# Mutations in a minibinder against a DUF1415 domain-containing protein

The target is a DUF1415 domain-containing protein.

Target sequence: MSQVEKYVQQWLEDVVIGLNLCPFAAKPNRNKQIKIHVCEDASEDVLLETIYQELQTLDQTPVEELETTLVVAPNLFKKFDDYNQFLDLVEGLVIQMNKSGIYQIASFHPDYCFYGAEPEDAENLTNRSPYPIFHLIREESMEKVLKHYPDPDGIPERNVECVENLTDAQKRKLFPYLIK

Starting binder sequence: MTDYEKFGNELAYHHEKIKLYFRKAYDKAIDVEENGEDPEELEELLDKLTDEVEKTVEFIEKFLESR

Predicted complex (target, then binder):
Amino acid sequence: MSQVEKYVQQWLEDVVIGLNLCPFAAKPNRNKQIKIHVCEDASEDVLLETIYQELQTLDQTPVEELETTLVVAPNLFKKFDDYNQFLDLVEGLVIQMNKSGIYQIASFHPDYCFYGAEPEDAENLTNRSPYPIFHLIREESMEKVLKHYPDPDGIPERNVECVENLTDAQKRKLFPYLIK
Amino acid sequence: MTDYEKFGNELAYHHEKIKLYFRKAYDKAIDVEENGEDPEELEELLDKLTDEVEKTVEFIEKFLESR
């Protein structure tokens, strides 16, 4: 297991699951159904190919063996704007493959900033990962989790409240990769 | 998945690669015009865009030959 993969697994367990930011993630993590694919290459061309191949792998693999995939790009997208531009290509790929009702892409980046937010706003922490990540999610799996989840439309607001209420000590422990 | 659905998915992938280099070349052309930058990098991006178009043509031709 690479050091990058270790940091992403730690973030997934401590932040995403530990703060309950994504109700979808805990069960697949316990069942070892989450693939973390590290794309070490510093080429956007190779990353696009990797994402295309990982979508095909999800198509060809039963959900019981592979629920969801995190594609990690540790050597690309220092600027969040570059990440966002590339994300548009990935979403375009899903649309053109006629998979919009089958997959969705969740976005994570160390400098993630919600539209209309300031970079220093605490709400951004909900999507600030150790590396740029493209999370390939099966829509059907997300629907099943949200069907029985209390007030699923309120998840973003509860996530914001959660991260806003963290103490400085908690932030240093949970987000050590953001400390410069 | 039919052969035509598989072809469509791979064509979509090639299209996204063309869009990648088109965007890079377009942004670089604006930089050259607005900031007086050296056009050498733009020329390299245009070469890559051309290469991706050629690969797309080869992909289409290979599919047509297999039918």
């Amino acid at each position: 297991m690479s050091q990058v993969e270790k940091y992403v697994q730690q973030w997934l367990e401590d932040v995403v699951i530990g703060l309950n930011l994504c109700p979808f993630a805990a069960k697949p993590n316990r069942n070892k159904q989450i693939k973390i694919h590290v794309c070490e290459d510093a080429s956007e061309d190779v990353l696009l190919e990797t994402i295309y191949q990982e979508l095909q792998t999800l198509d060809q693999t039963p959900v019981e063996e592979l629920e969801t995939t995190l594609v990690v790009a540790p050597n690309l997208f220092k600027k969040f704007d570059d990440y966002n531009q590339f994300l548009d290509l990935v979403e375009g790929l899903v649309i053109q493959m006629n998979k919009s009702g089958i997959y969705q892409i969740a976005s994570f980046h160390p400098d993630y900033c919600f539209y209309g937010a300031e970079p220093e706003d605490a709400e951004n922490l909900t999507n600030r990962s150790p590396y740029p990540i493209f999370h390939l999610i099966r829509e059907e799996s997300m629907e099943k989790v949200l069907k029985h989840y209390p007030d699923p439309d309120g998840i973003p607001e509860r996530n914001v409240e959660c991260v806003e209420n963290l103490t400085d000590a908690q932030k240093r422990k949970l987000f050590p990769y953001l400390i410069k | 998945m039919t052969d035509y659905e598989k072809f469509g998915n791979e064509l979509a992938y090639h299209h996204e690669k063309i869009k990648l280099y088109f965007r890079k070349a377009y942004d670089k052309a604006i930089d050259v015009e607005e900031n007086g930058e050296d056009p050498e990098e733009l020329e390299e991006l245009l070469d890559k865009l051309t290469d991706e178009v050629e690969k797309t043509v080869e992909f289409i031709e290979k599919f047509l030959e297999s039918r």

Every structure and outcome here is a prediction, and none rests on a binding measurement.

Trial 1. The starting design is the first template. E16Y replaces a glutamate in the binder's first helix that lies against target L48, L89, G92 and L93 and hydrogen-bonds to Q96. The mutant is predicted to bind more tightly and becomes the template. Y16 rests on target L89, G92, L93 and Q96 and hydrogen-bonds to the G92 backbone, while binder H15 loses its hydrogen bond to Q96. The gain probably comes from taking a charge off a largely nonpolar patch.

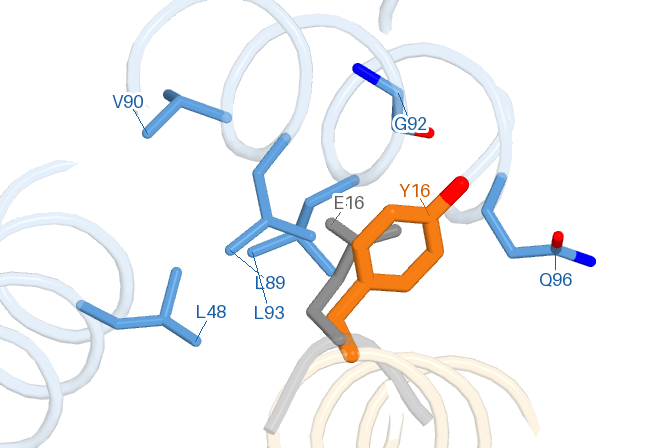
E16Y beside target L48, L89, G92, L93 and Q96, with the old side chain in gray, the new one in orange and target residues in blue. Dashes in these pictures mark polar contacts in a single prediction; the text follows the consensus of the predictions, so the two can differ.

Trial 2. Y16Q removes the ring that covers target L89, G92, L93 and Q96. Predicted affinity is about the same, and the template keeps Y16. Q16 touches G92 and L93 and hydrogen-bonds to Q96. Binder H15 regains its bond to Q96, while binder K17 comes away from target L48. Glutamine is close to glutamate in shape but neutral, which suggests that charge was the starting residue's drawback.

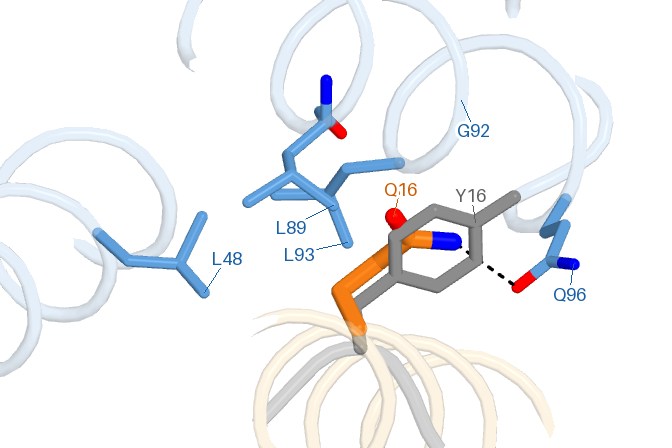
Y16Q with target L89, G92, L93 and Q96.

Trial 3. E10L changes a first-helix glutamate that only grazes target Y52. The mutant is predicted to bind much more weakly and is dropped. No reliable bound arrangement emerges, and the glutamate's slight contact does not explain so large a loss.

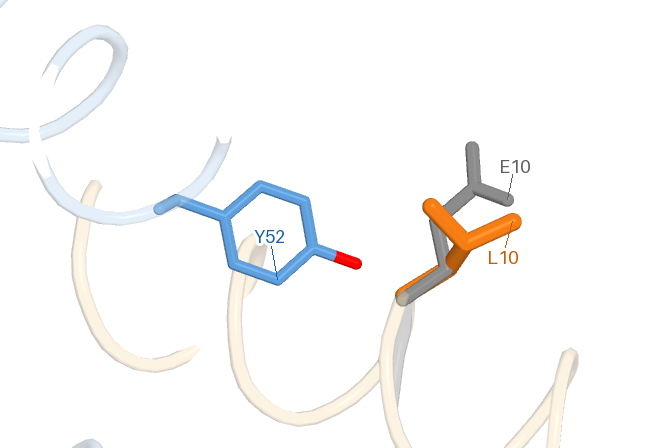
E10L near target Y52, overlaid on the template's pose.

Trial 4. Y16F removes the hydroxyl from the binder tyrosine, which hydrogen-bonds to the backbone of target G92. Predicted affinity hardly moves, so Y16 stays. F16 covers the same target residues, L89, G92, L93 and Q96, without the hydrogen bond. That bond appears dispensable, as all the neutral residues tried here fare alike.

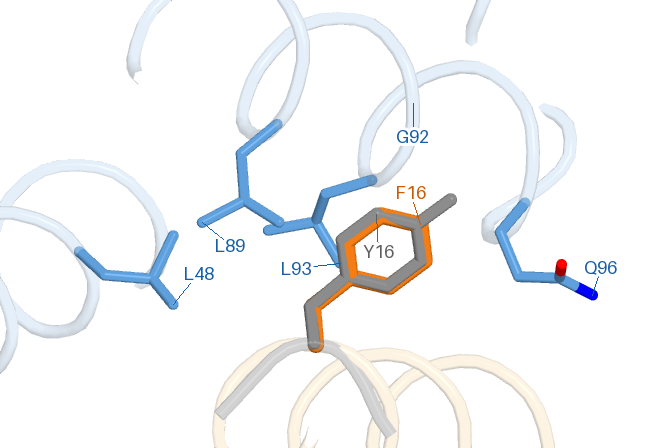
Y16F with target L89, G92, L93 and Q96.

Trial 5. D27T alters a first-helix aspartate that just brushes target Q85. The mutant is predicted to bind about as well as the template and is not kept. T27 makes no lasting contact with the target, and binder R23 no longer leans on Q85. This edge of the interface seems to contribute little.

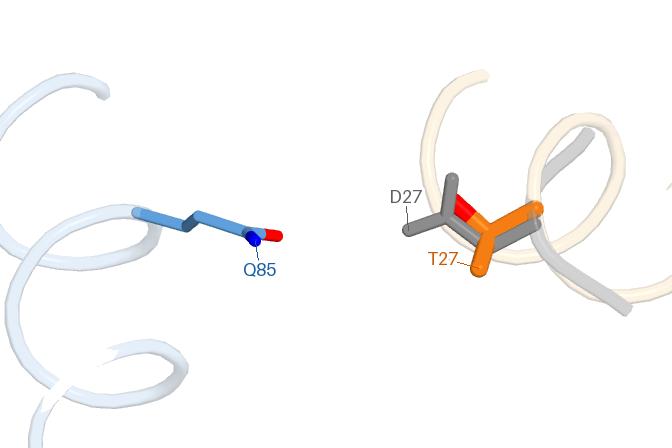
D27T near target Q85.

Trial 6. R23A shortens a binder arginine that lies along target Q85 and hydrogen-bonds to its backbone. There is no clear change in predicted affinity, and the template retains R23. The alanine has no stable contact with the target. A hydrogen bond at an exposed rim competes with water, which may be why losing it costs so little.

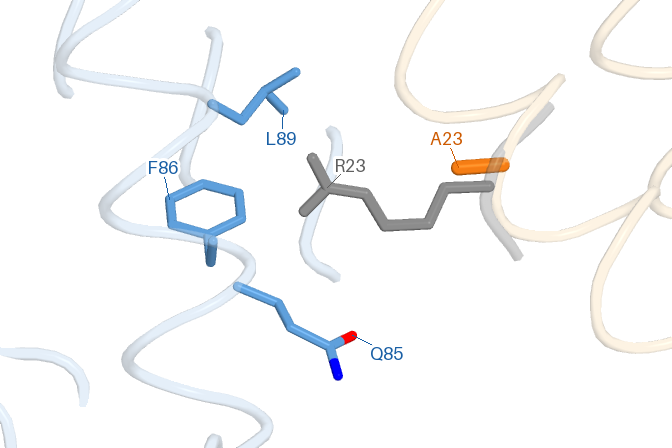
R23A with target Q85, F86 and L89.

Trial 7. K17W puts tryptophan in place of a first-helix lysine that sits against target D45 and L48. Predicted affinity is far lower, and the mutation is discarded. The binder has no dependable placement on the target. The broad, rigid indole is probably too bulky for a space that accommodates a slender lysine.

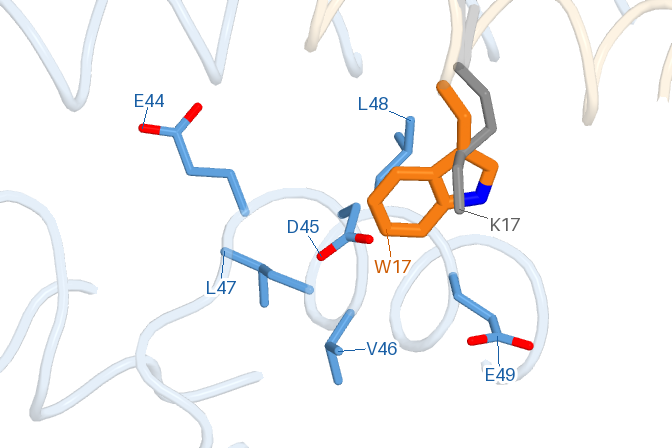
K17W among target E44, D45, L48 and E49, overlaid on the template's pose.

Trial 8. K17L substitutes leucine for the same lysine, next to target D45 and L48. This design is predicted to bind much more tightly and takes over as the template, carrying both E16Y and K17L. L17 touches the same target residues, and binder E10 gains a backbone hydrogen bond with target Y52. Leucine likely gives L48 a compact, nonpolar partner and avoids the cost of partly burying a charge.

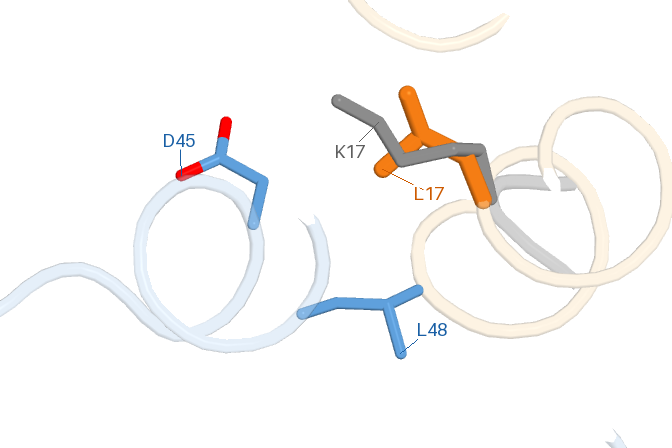
K17L with target D45 and L48.

Trial 9. L17P exchanges that leucine, in contact with target D45 and L48, for proline. Predicted affinity falls steeply, so L17 remains. No convincing complex is found. Proline lacks the backbone NH needed in the middle of a helix, and it probably distorts the helix that carries most of the interface.

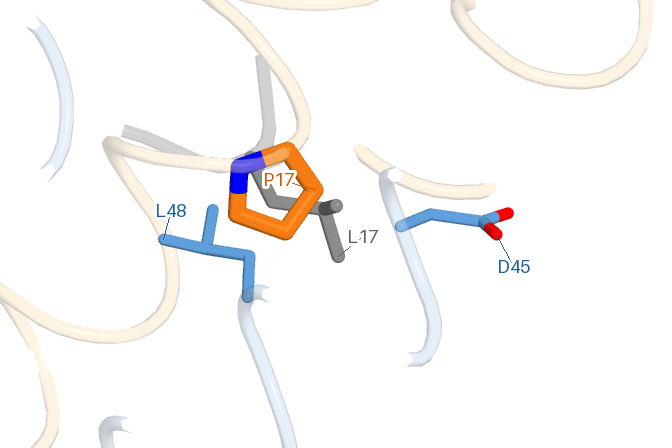
L17P with target D45 and L48, overlaid on the template's pose.

Trial 10. E5R reverses the charge of a residue near the binder's N-terminus that has no lasting contact with the target. The mutant is predicted to bind far more weakly and is set aside. Its position on the target is uncertain, and direct contacts offer no explanation. One possibility is that arginine suits the start of a helix less well than an acidic residue does.

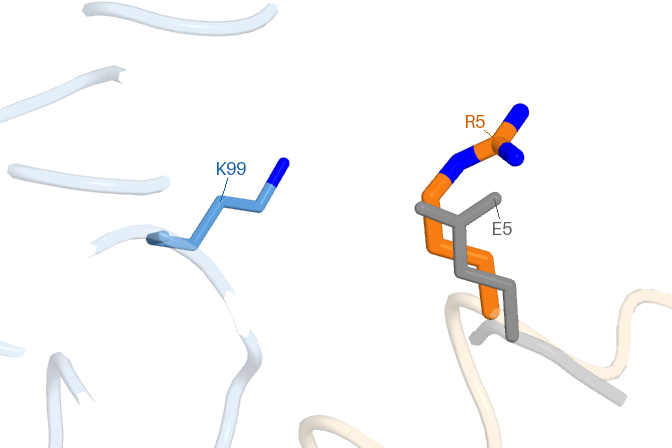
E5R near target K99, overlaid on the template's pose.

Trial 11. K48R changes a lysine in the binder's second helix that forms a salt bridge with target D45. Predicted affinity stays level, and the template is unchanged. R48 preserves the bridge. Binder H15 gains contact and a hydrogen bond with target Q96, while binder R23 loses a salt bridge to target E44. Either positive side chain seems able to partner D45.

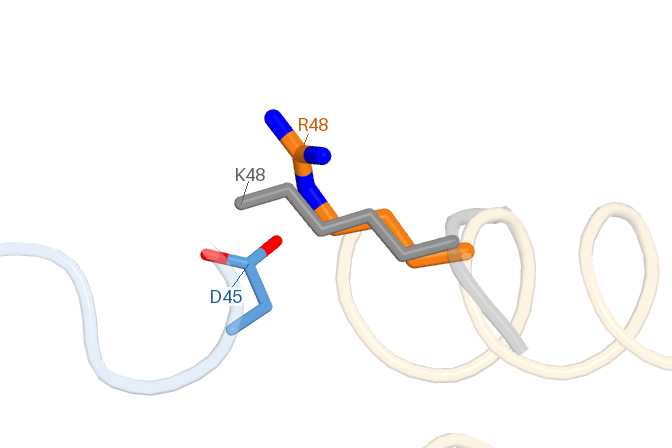
Binder K48R with target D45.

Trial 12. L20F enlarges a first-helix leucine lodged against target E44, D45 and L89. The result is a much lower predicted affinity, and L20 is retained. The mutant does not settle into a trustworthy pose. The phenyl ring may be too wide or too rigid for the space among these residues.

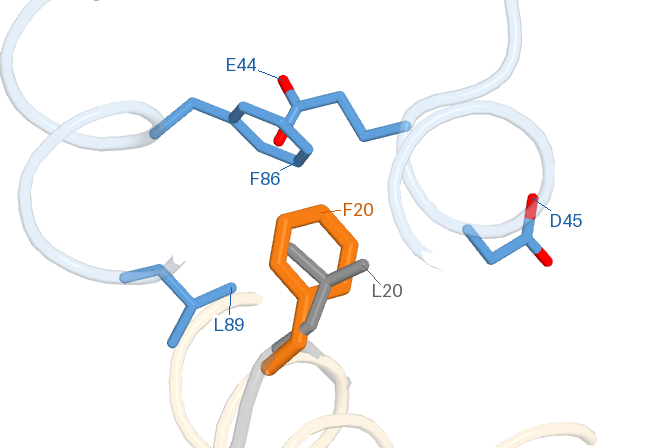
L20F with target E44, D45, F86 and L89, overlaid on the template's pose.

Trial 13. Y13L replaces a first-helix tyrosine that rests on target L48, E49 and Y52. Predicted affinity is higher, and Y13L joins E16Y and K17L in the template. L13 keeps the same partners. Binder N9 now reaches target Y52 and binder H15 hydrogen-bonds to Q96, although the salt bridge from binder R23 to target E44 is lost. The smaller leucine may let the helix seat more snugly while still covering L48.

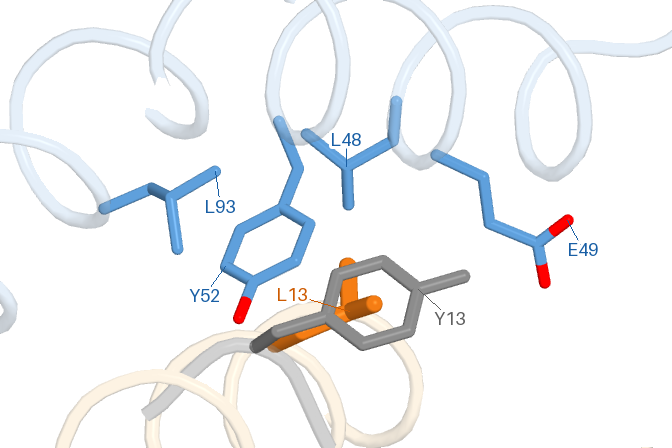
Y13L with target L48, E49, Y52 and L93.

Trial 14. Y21F takes the hydroxyl off a first-helix tyrosine that both touches and hydrogen-bonds to target D45. The mutant is predicted to bind more weakly, so the template keeps Y21. F21 still lies against D45 but cannot bond to it. The hydroxyl probably matters more here than at position 16 because its partner is a charged carboxylate, which is poorly served by a bare ring.

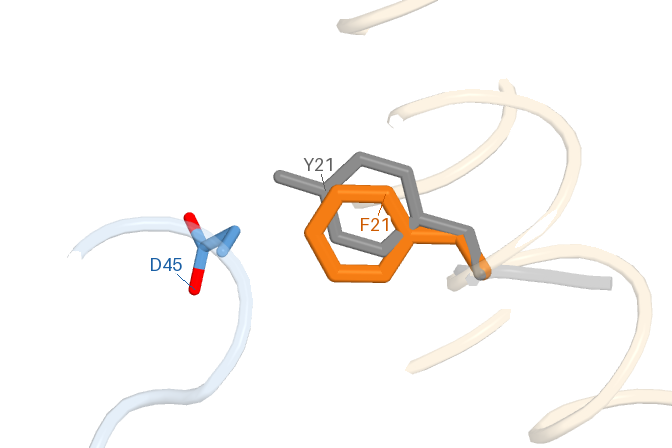
Y21F with target D45.

Trial 15. L13T puts threonine where the binder's leucine meets target L48, E49 and Y52. Predicted affinity drops sharply, and the mutation is not carried forward. No well-defined complex results. Threonine is short, polar and less favorable in a helix, so it likely fails to fill a site that both leucine and tyrosine can reach.

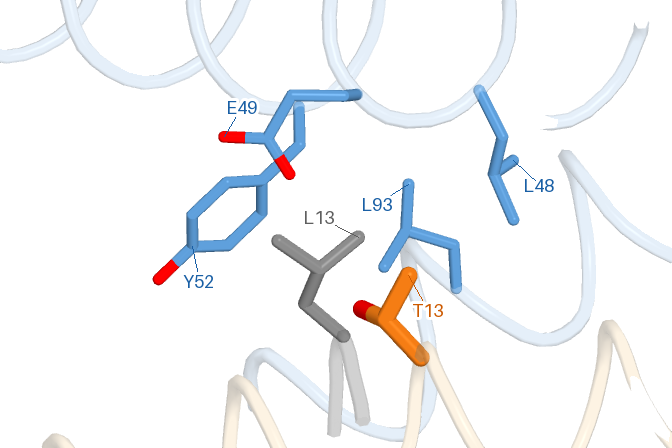
L13T with target L48, E49, Y52 and L93, overlaid on the template's pose.

Trial 16. K19L swaps out a first-helix lysine that makes only glancing contact with target L89. The two designs are predicted to bind about equally, and K19 stays. L19 also just skims L89. Unlike position 17, this site seems too peripheral for a nonpolar side chain to bury much surface.

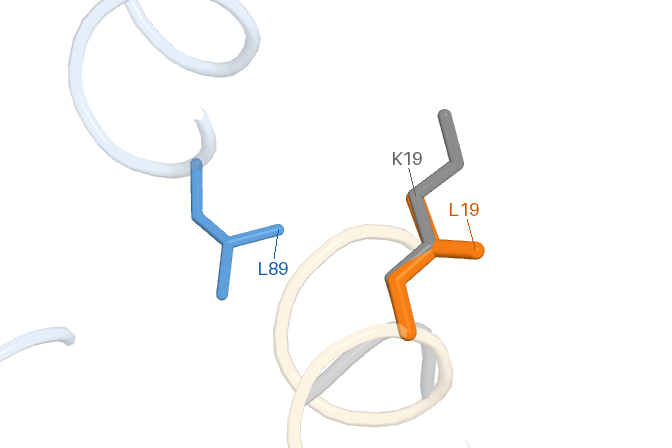
K19L near target L89.

Trial 17. L20F is tried again, now on the template containing L13, where L20 still contacts target E44, D45 and L89. The mutant is predicted to bind much more weakly and is rejected. This time F20 is placed against those same residues, but binder N9 loses contact with target Y52 and M97, and binder H15 loses its hydrogen bond to Q96. These distant losses suggest that the larger ring shifts the helix out of its seat.

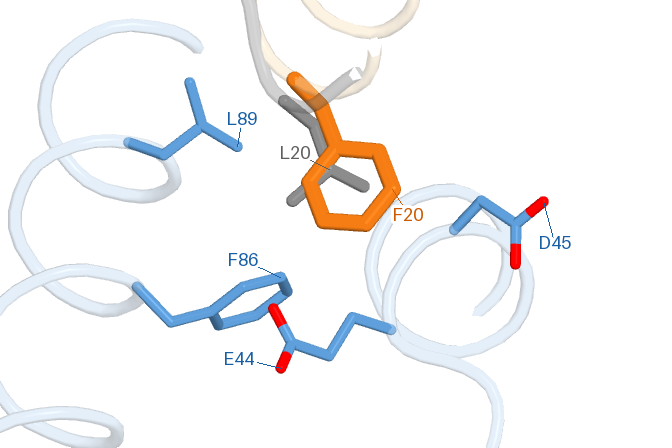
L20F with target E44, D45, F86 and L89.

Trial 18. L11V trims a first-helix leucine that has no persistent contact with the target. Predicted affinity is essentially unchanged, and the template keeps L11. V11 only brushes target Q96, so the position appears to lie outside the main binding face.

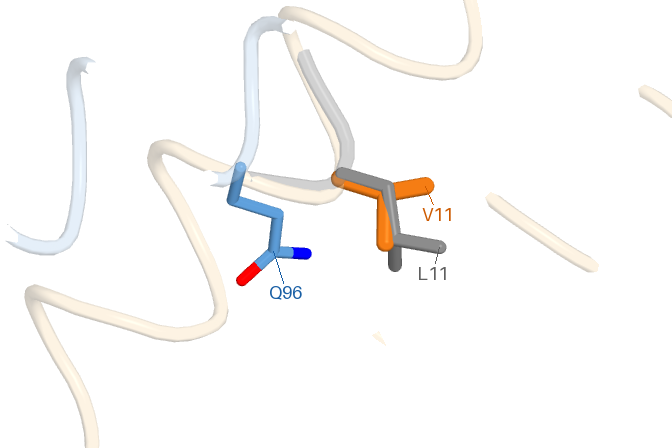
L11V near target Q96.

The best design overall is the template from trial 13, carrying Y13L, E16Y and K17L. It is predicted to bind much more tightly than the starting design, and its interface is modelled with confidence.

Final binder sequence: MTDYEKFGNELALHHYLIKLYFRKAYDKAIDVEENGEDPEELEELLDKLTDEVEKTVEFIEKFLESR

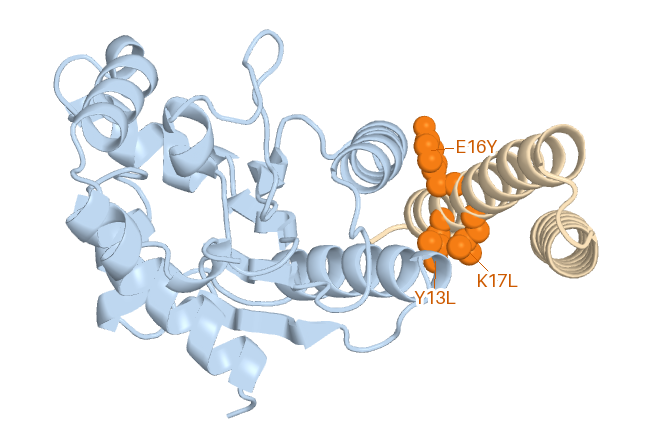
The whole final complex, with the target in pale blue, the binder in pale orange and the side chains that differ from the start as orange spheres.

The predictions favor a binder that lays an unbroken helix across the target's helical face, with positions 13, 16, 17, 20 and 21 carrying the interface. Leucine is preferred at 13, against target L48, E49 and Y52, at 17, against D45, L48 and E49, and at 20, against E44, D45 and L89. Position 16, over target L89, G92 and L93, favors a neutral side chain, with tyrosine, phenylalanine and glutamine about equal. Position 21 favors tyrosine, whose hydroxyl bonds to target D45.

Around this core, binder N9 touches target Y52 and M97, A12 and H15 meet target Q96, and K24 forms a salt bridge with target E44, though none of these binder residues is tested by mutation. The substitutions tried at binder positions 11, 19, 23, 27 and 48 make little predicted difference.

The predictions disfavor bulky rings at 17 and 20, proline at 17, threonine at 13, the original charges at 16 and 17, and loss of the hydroxyl at 21. They also favor leaving binder E5 and E10 in place, since E5R and E10L greatly lower predicted affinity even though these glutamates have little direct contact with the target.